The target is shikimate kinase from Bacillota, with this sequence: MGKNIVLIGFMGTGKSTIGQRLARKLGMIFVDTDREIEKITGMTVAEIFRKHGEKRFRSEEKLLAHKLAQREGLIISCGGGMPLDPENMKVLGENGVIIGLKASPEDVFRRVMRKRHHRPLIDRELTLERLRAMMAEREKYYQCAHITVDTSTHGIEELVHKIILNLKEFCYGKG

The starting binder is an antibody Fv, with this sequence: VH: EVTLKESGPALVKPTQTLTLTCTFSGFKDPLIILYFGWIRQPPGKALEWLANIQGDDEKYYNPSLKNRLTISKDTSKNQVVLTMTNMDPVDTATYYCARVNIRGFTVWGQGTMVTVSS VL: DIQMTQSPSSLSASVGDRVTITCLASEDIFNRLAWYQQKPGKAPKLLIYAASNLESGVPSRFSGSGSGTDYTLTISSLQPEDFATYYCQQLFRNPFTFGGGTKVEIK

The two are predicted to dock like this:
């Protein structure tokens, strides 16, 4: 079917952890789109937003999506903004299988608060209620996923197994 | 090999609630997520999408029929169920269930004709 | 809602003819388009997905093309078994709307 695996989902749903485990199990190369943009531009995501604005960062996402779609054997962990432009998901989906990772707002909140030293302003004003609203607003952008998997219900090894099983069914299942 | 079969009443009176059951077979692994939809077709008319059940119990409904439709999945019985309230003669149609993914509606049941008449 | 306008609503053609059916979306659907064939008394059958990809088992005389809002199904050499009604459907955004159908009649 496709030659790449594309992970989308809200922050704290486990894209990086699951993606790295999938890459090891499947003998594939893990790529984080935000890290790739930083490598290509020589700037952090924060610097790009501050110096050039969101529009410029969205342009970098679009260029990267086209570039990655021409490669194969990748596990692509998409930054939160990548799905906001449907063209990105069209391009990545032409040579890849898109997997949407979901988690309960409670699990996402717990995970985000555990790492709050990286996001001090968010920590001060973030509530479960606000997080739930943010997640609900983003839900429509994840509908392009070929497969959606709830990451709140299983341990990491079981989730990786479940994902691999559903990839086989999607790619090789009849009907 | 996944197969689908619709069942339910052939005749329903106006204002009654229609319940249709889609029984699926050929697949038993509880870790595999099967995505399903319902489509209808009035005699001589176009296909009309009704509802999907996707992912881990995500549900989507045709907005023109909102509040009338309920879709559910019972994996213990290998069934997808569609309920449609307040039936009217204009709802007379063949009702199909289908397996759905981003390619489209890849496997269809044979359909069941539902007539709404006094 | 994304409206799908399909044309023509019907056509008649001879065996061997090239047949073209068009589907116009009210907004860009980014190639998230499927084509179905439905024979009388039968369930629809998926022919083309993602605008241009043939589903397994579909004869190569069927092809899909287009992008943006304009999409086309072509039958390069019409066969007697191709007498059917054809539907397009967008799969970009709920509700996943169908076109009105094109009835293909063999002369």
């Amino acid at each position: 079917m496709g030659k790449n695996i594309v992970l989308i989902g809200f922050m704290g749903t486990g894209k990086s952890t699951i993606g790295q485990r999938l890459a090891r199990k499947l003998g594939m190369i893990f790529v984080d789109t935000d890290r790739e943009i930083e490598k290509i531009t020589g700037m952090t995501v924060a610097e790009i937003f501050r110096k050039h604005g969101e529009k410029r960062f969205r342009s970098e996402e679009k260029l990267l999506a086209h570039k990655l779609a021409q490669r194969e054997g990748l596990i692509i962990s998409c930054g939160g903004g990548m799905p906001l432009d449907p063209e990105n998901m069209k391009v990545l989906g032409e040579n890849g299988v898109i997997i949407g990772l979901k988690a309960s707002p409670e699990d996402v909140f717990r995970r985000v608060m555990r790492k709050r030293h990286h996001r001090p302003l968010i920590d001060r004003e973030l509530t479960l209620e606000r997080l739930r609203a943010m997640m609900a607003e983003r839900e429509k952008y994840y509908q392009c996923a070929h497969i959606t998997v709830d990451t709140s219900t299983h341990g990491i090894e079981e989730l990786v197994h479940k994902i691999i099983l559903n990839l086989k069914e999607f790619c090789y299942g009849k009907g | 090999e996944v197969t689908l079969k619709e069942s339910g009443p052939a005749l329903v009176k106006p204002t009654q609630t229609l319940t249709l059951t889609c029984t699926f077979s050929g697949f038993k692994d509880p870790l595999i997520i099967l995505y399903f939809g319902w489509i209808r077709q009035p005699p001589g008319k176009a296909l009309e999408w009704l509802a999907n059940i996707q992912g881990d119990d995500e549900k989507y409904y045709n907005p023109s029929l909102k509040n009338r439709l309920t879709i559910s999945k019972d994996t213990s019985k290998n069934q997808v169920v569609l309920t449609m309230t307040n039936m009217d003669p204009v709802d007379t149609a063949t009702y199909y269930c289908a397996r759905v993914n981003i390619r489209g509606f890849t496997v269809w049941g044979q359909g069941t004709m539902v007539t709404v008449s006094s | 809602d994304i409206q799908m306008t399909q044309s023509p609503s019907s056509l008649s053609a001879s065996v061997g003819d090239r047949v073209t059916i068009t589907c116009l979306a009210s907004e860009d659907i980014f190639n998230r388009l499927a084509w179905y064939q439905q024979k009388p008394g039968k369930a629809p059958k998926l022919l083309i997905y993602a605008a241009s990809n043939l589903e397994s088992g579909v004869p190569s005389r069927f092809s899909g093309s287009g992008s943006g809002t304009d999409y086309t199904l072509t039958i390069s050499s019409l066969q007697p078994e191709d007498f059917a009604t054809y539907y397009c459907q967008q799969l970009f955004r709920n509700p996943f709307t169908f076109g009105g159908g094109t009835k293909v009649e063999i002369k």

Residues are numbered sequentially along each chain, not by an antibody scheme. The site takes in the target's C-terminal helix (K162, L165, N166, E169, F170, C171), the tail from G173 to G175, a loop and strand from Q143 to D150, and a helical patch at P86, M89 and K90. All structures and changes in binding described here are predictions, and none has been measured. Each mutant is made from, and compared with, the best design so far, called the template.

The first mutant swaps I to R at heavy-chain position 102 and R to F at light-chain position 32, and it ranks lower. In the template, the isoleucine rests against target H146 and F170, while the arginine only grazes target C144. The mutant has no reliable placement, so there are no new contacts to read, but a charge may be unwelcome where the isoleucine sits.

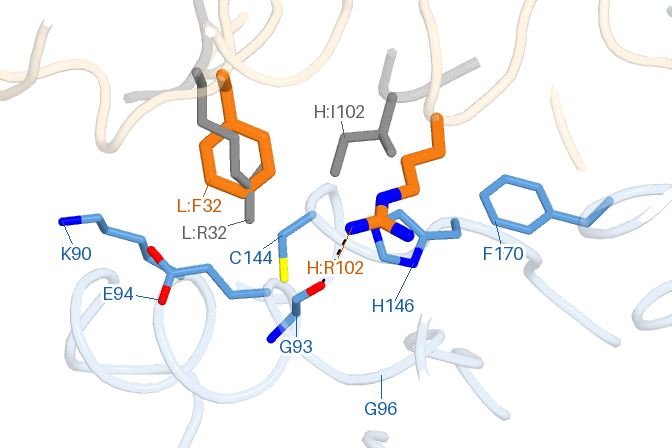
Heavy-chain I to R at 102 and light-chain R to F at 32 near target C144, H146 and F170, with old side chains gray, new ones orange and target residues blue. Each close-up shows one of several predicted models, with close polar atoms joined by dashes; the text counts only contacts that most of the models share.

Swapping N to W at heavy-chain position 101 and F to L at light-chain position 92 reduces predicted binding. The asparagine lies against target F170, and the light-chain phenylalanine has no consistent partner. Tryptophan may be too bulky here, though the modelled complex is too uncertain to tell.

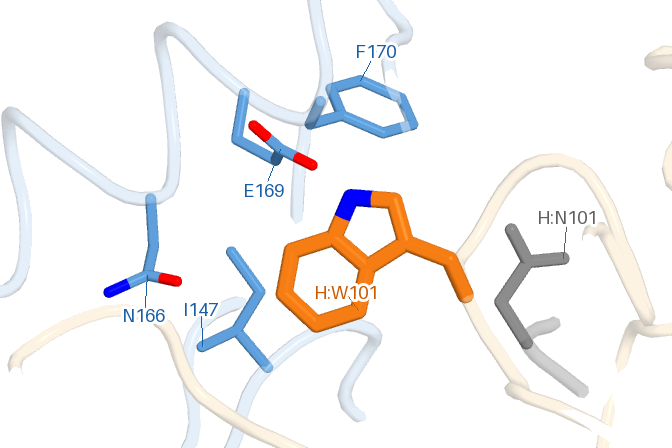
Heavy-chain N to W at 101, with target I147, N166, E169 and F170.

With R to L at heavy-chain position 103 and V to A at 107, the design comes out behind in the prediction. The arginine brushes target F170 and G175, and the valine leans on G175. Shortening both could loosen the hold on the target's tail, but no dependable pose emerges to check this.

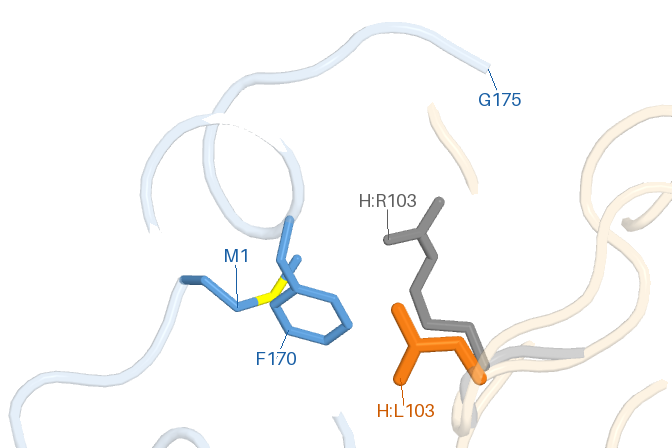
Heavy-chain R to L at 103, laid onto the template's pose beside target M1, F170 and G175.

A mutant with Y to W at heavy-chain position 35 and I to L at 102 is less likely to bind, by the model. The swaps remove a tyrosine that hydrogen-bonds to the backbone of target T148 and reshape the side chain against target H146 and F170. Where this mutant sits is unclear, and neither swap can be singled out.

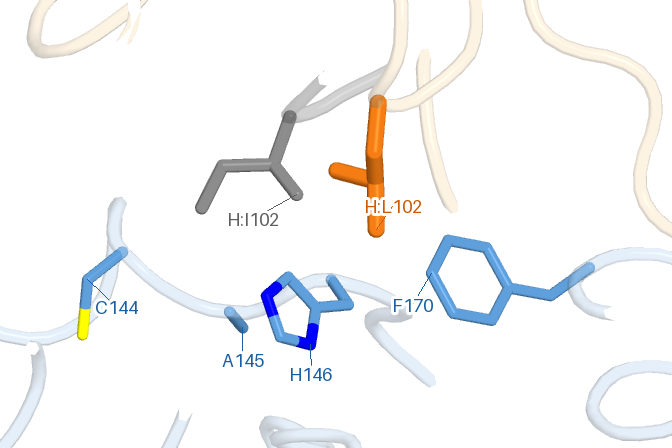
Heavy-chain I to L at 102, with target C144, A145, H146 and F170.

Pairing D to P at heavy-chain position 29 with N to I at light-chain position 94 ranks lower. The original residues only skim target L165 and Q143, respectively, and the mutant cannot be placed with confidence. The contacts do not explain the result.

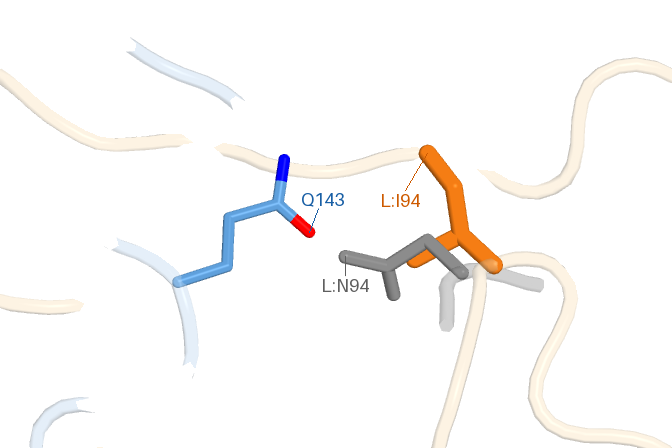
Light-chain N to I at 94, laid onto the template's pose beside target Q143.

Swapping Y to F at heavy-chain position 35 improves predicted binding, and this mutant becomes the template. Without its hydroxyl, the ring gives up the hydrogen bond to target T148 and settles against target I147 and F170. These greasy neighbours probably suit a wholly nonpolar ring. Elsewhere, heavy-chain D56 gains hydrogen bonds to target K102 and T148, and light-chain R32 gains one to the backbone of target G93.

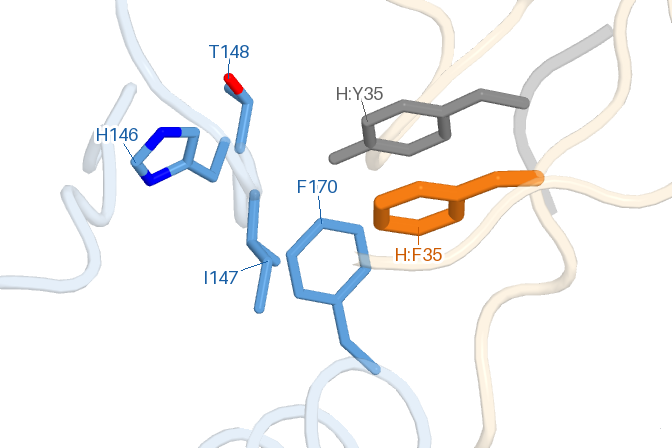
Heavy-chain Y to F at 35, with target H146, I147, T148 and F170.

With E to V at heavy-chain position 58 and N to K at 101, the design ranks far higher, and both swaps are carried forward. The valine keeps the glutamate's contact with target T148, shedding both a salt bridge to target K102 and a likely repulsion from target E139. The lysine, like the asparagine, meets target F170 and the G173 backbone, but adds a salt bridge to E169, a hydrogen bond to its backbone and contact with G175.

A long, positively tipped side chain seems well matched to an aromatic ring beside an acid, though this mutant cannot divide the credit between its swaps. The pose also shifts, leaving heavy-chain F35 against target N166, E169 and F170.

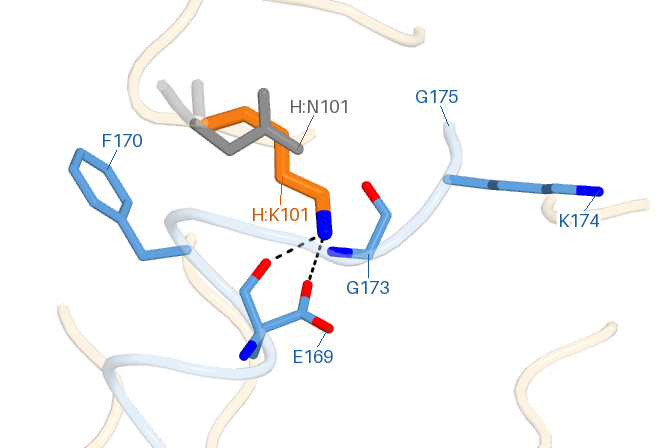
Heavy-chain N to K at 101, with target E169, F170, G173 and G175.

Swapping F to Y at heavy-chain position 35 and I to P at 102 is predicted to weaken binding greatly. The tyrosine trades broad contact with the helix for a hydrogen bond to target N166. The proline still meets target F170, but loses the isoleucine's contacts with H146 and C171 and its backbone hydrogen bond to F170. Proline's short reach and missing amide hydrogen may both contribute.

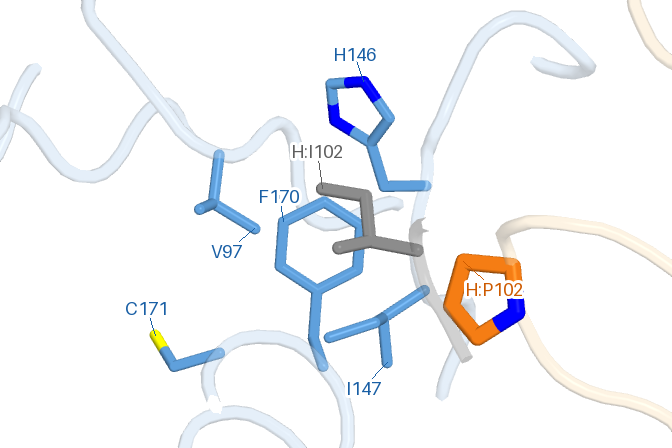
Heavy-chain I to P at 102, with target H146, F170 and C171.

In the light chain, R to N at position 93, N to Q at 94 and P to L at 95 together come out ahead in the prediction and enter the template. Position 93 stays against target Q143, and 95 has no lasting contact before or after. At 94, previously without a steady partner, the longer glutamine reaches the backbone of target A145 with a hydrogen bond. Light-chain F30 also picks up target M89. Either contact could help, but the swaps are not separated.

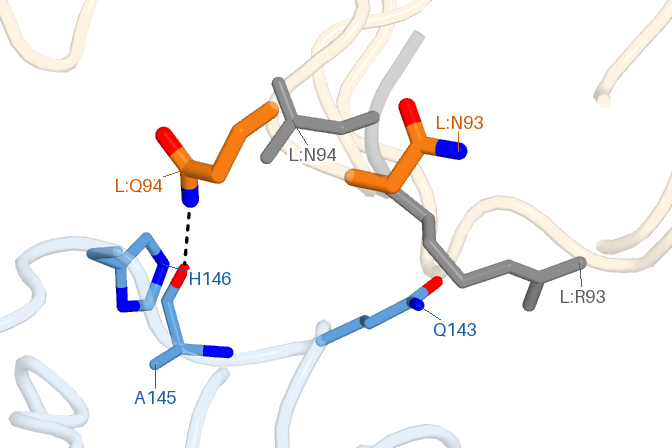
Light-chain R to N at 93 and N to Q at 94, with target Q143, A145 and H146.

Changing N to L at light-chain position 93 sharply reduces predicted binding. Both side chains lie against target Q143, and the visible loss is that light-chain F30 leaves target M89. A small polar residue may suit this spot better than a greasy one, but the contacts hardly explain so large a drop.

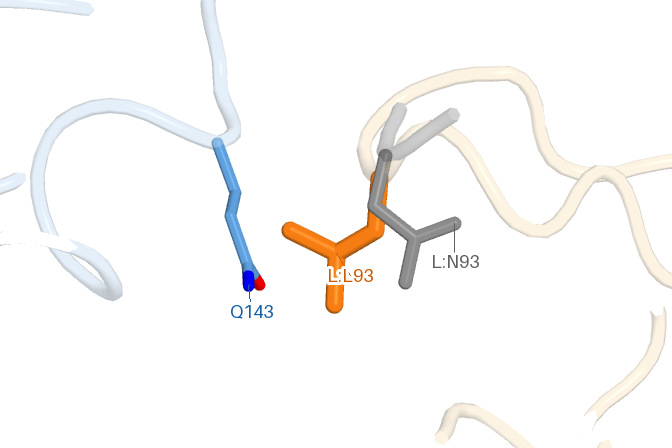
Light-chain N to L at 93, beside target Q143.

The heavy-chain combination of F to Y at position 35, K to L at 101 and T to V at 106 ranks lower. The ring at 35 retains only target F170. The leucine also touches F170 but lacks the lysine's salt bridge and hydrogen bond to target E169, and the valine loses the threonine's hydrogen bond to the backbone of target G175. The pose shifts too, so the lost polar links are only one plausible cause.

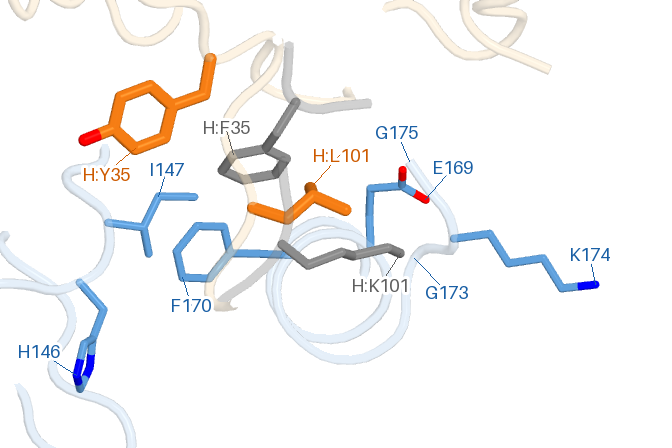
Heavy-chain K to L at 101 and F to Y at 35, with target E169, F170 and G173.

Swapping K to G at heavy-chain position 101 makes the design far less likely to bind, by the model. Glycine loses the lysine's links to target E169 and scarcely reaches F170, while heavy-chain T106 loses its hydrogen bond to target G175. Because this swap stands alone, it shows that the lysine matters to the prediction, probably through both charge and packing.

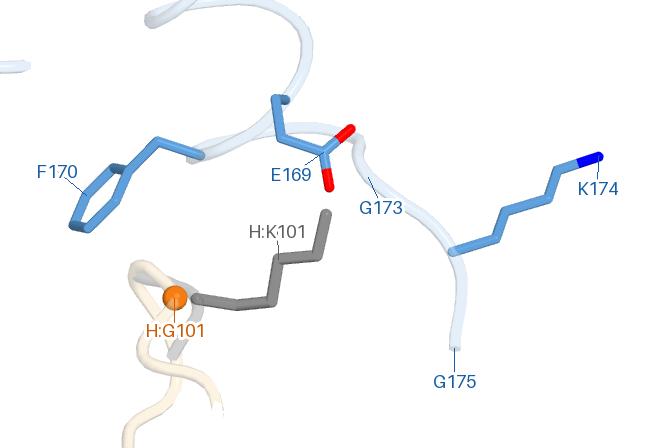
Heavy-chain K to G at 101, with target E169, F170 and G175.

With F to H at heavy-chain position 35, the mutant comes out behind in the prediction. Histidine keeps target F170 and hydrogen-bonds to N166, but no longer lies along E169. As with tyrosine, a hydrogen bond appears to be poor compensation for the nonpolar contact given up.

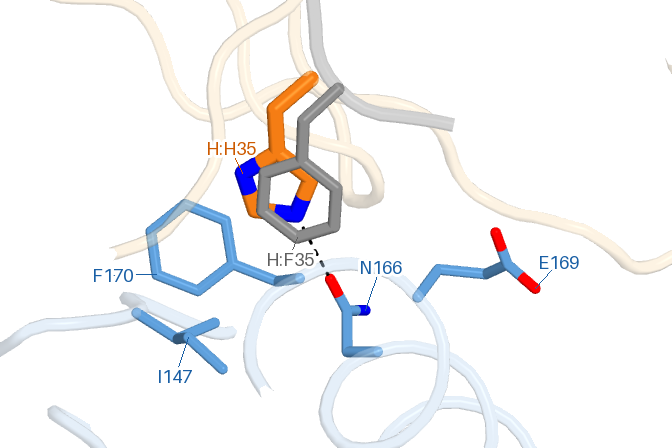
Heavy-chain F to H at 35, with target N166, E169 and F170.

Combining I to F at heavy-chain position 102 with R to M at light-chain position 32 ranks far lower. The phenylalanine keeps the contact and backbone hydrogen bond with target F170, but exchanges H146 and C171 for M1 as the pose moves. The methionine merely grazes target G93, whereas the arginine hydrogen-bonds to the C144 backbone and rests on H146. Both swaps thus withdraw from target H146, which may account for part of the loss.

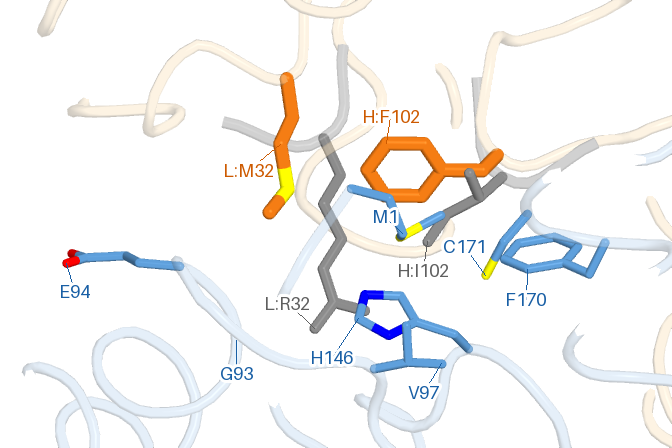
Heavy-chain I to F at 102 and light-chain R to M at 32, with target M1, G93, H146, F170 and C171.

When the heavy chain takes I to T at position 33, F to K at 35 and I to L at 102, predicted binding falls steeply. The original residues form a hydrophobic face against the target's helix, from L165 to C171, and against H146. No trustworthy pose results, but making that face polar and charged is a plausible cause.

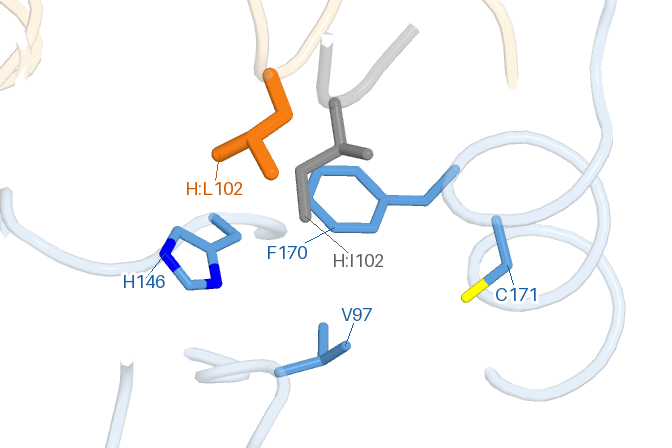
Heavy-chain I to L at 102, with target V97, H146, F170 and C171.

Swapping D to I at heavy-chain position 29 and R to I at light-chain position 32 leaves the design far behind in the prediction. The first swap removes a negative charge near target E169, which would ordinarily help. The second loses the arginine's contacts with target C144 and H146 and makes no steady replacement, a cost that may outweigh any relief.

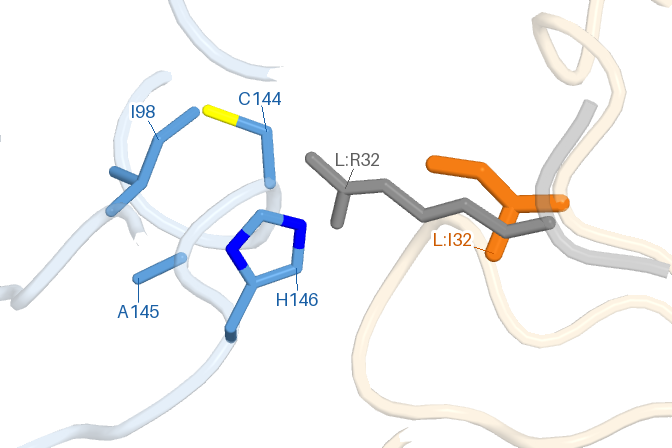
Light-chain R to I at 32, with target I98, C144, A145 and H146.

A mutant with Q to D at heavy-chain position 54 and R to N at light-chain position 32 ranks far lower. In the template, the glutamine and arginine hydrogen-bond to the target backbone at T148 and C144, respectively. Aspartate's side chain cannot donate such a bond and asparagine may be too short, although the mutant's pose is too uncertain to confirm either idea.

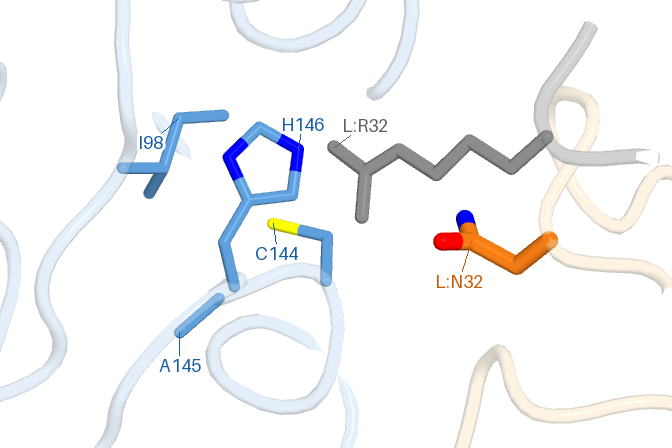
Light-chain R to N at 32, with target I98, C144, A145 and H146.

The best design overall carries heavy-chain F35, V58 and K101 with light-chain N93, Q94 and L95. It ranks far higher than the start, and its interface is predicted with confidence. Its sequence is: VH: EVTLKESGPALVKPTQTLTLTCTFSGFKDPLIILFFGWIRQPPGKALEWLANIQGDDVKYYNPSLKNRLTISKDTSKNQVVLTMTNMDPVDTATYYCARVKIRGFTVWGQGTMVTVSS VL: DIQMTQSPSSLSASVGDRVTITCLASEDIFNRLAWYQQKPGKAPKLLIYAASNLESGVPSRFSGSGSGTDYTLTISSLQPEDFATYYCQQLFNQLFTFGGGTKVEIK

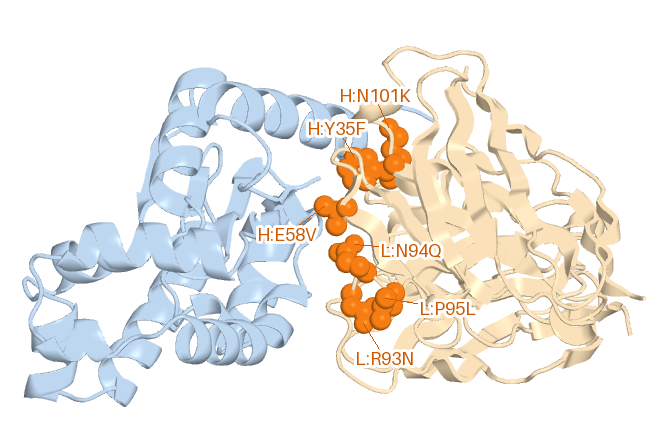
The whole final complex, with the target pale blue, the binder pale orange and the side chains that differ from the start as orange spheres.

The predictions favor a binder centred on target E169 and F170. On the heavy chain, that means a nonpolar phenyl ring at 35, a long positive side chain at 101, and isoleucine at 102, fitted against target H146, F170 and C171. Around this core they favor hydrogen bonds to the target's backbone: light-chain R32 to C144, light-chain Q94 to A145, heavy-chain Q54 to T148 and heavy-chain T106 to G175. A neutral valine at heavy-chain 58 and a small amide at light-chain 93 complete the preferred set.

Single swaps argue against polar rings at heavy-chain 35, removing the side chain at heavy-chain 101, and leucine at light-chain 93. Replacing heavy-chain I102 or light-chain R32 also looks unfavorable in the predictions, though that evidence comes only from combined swaps.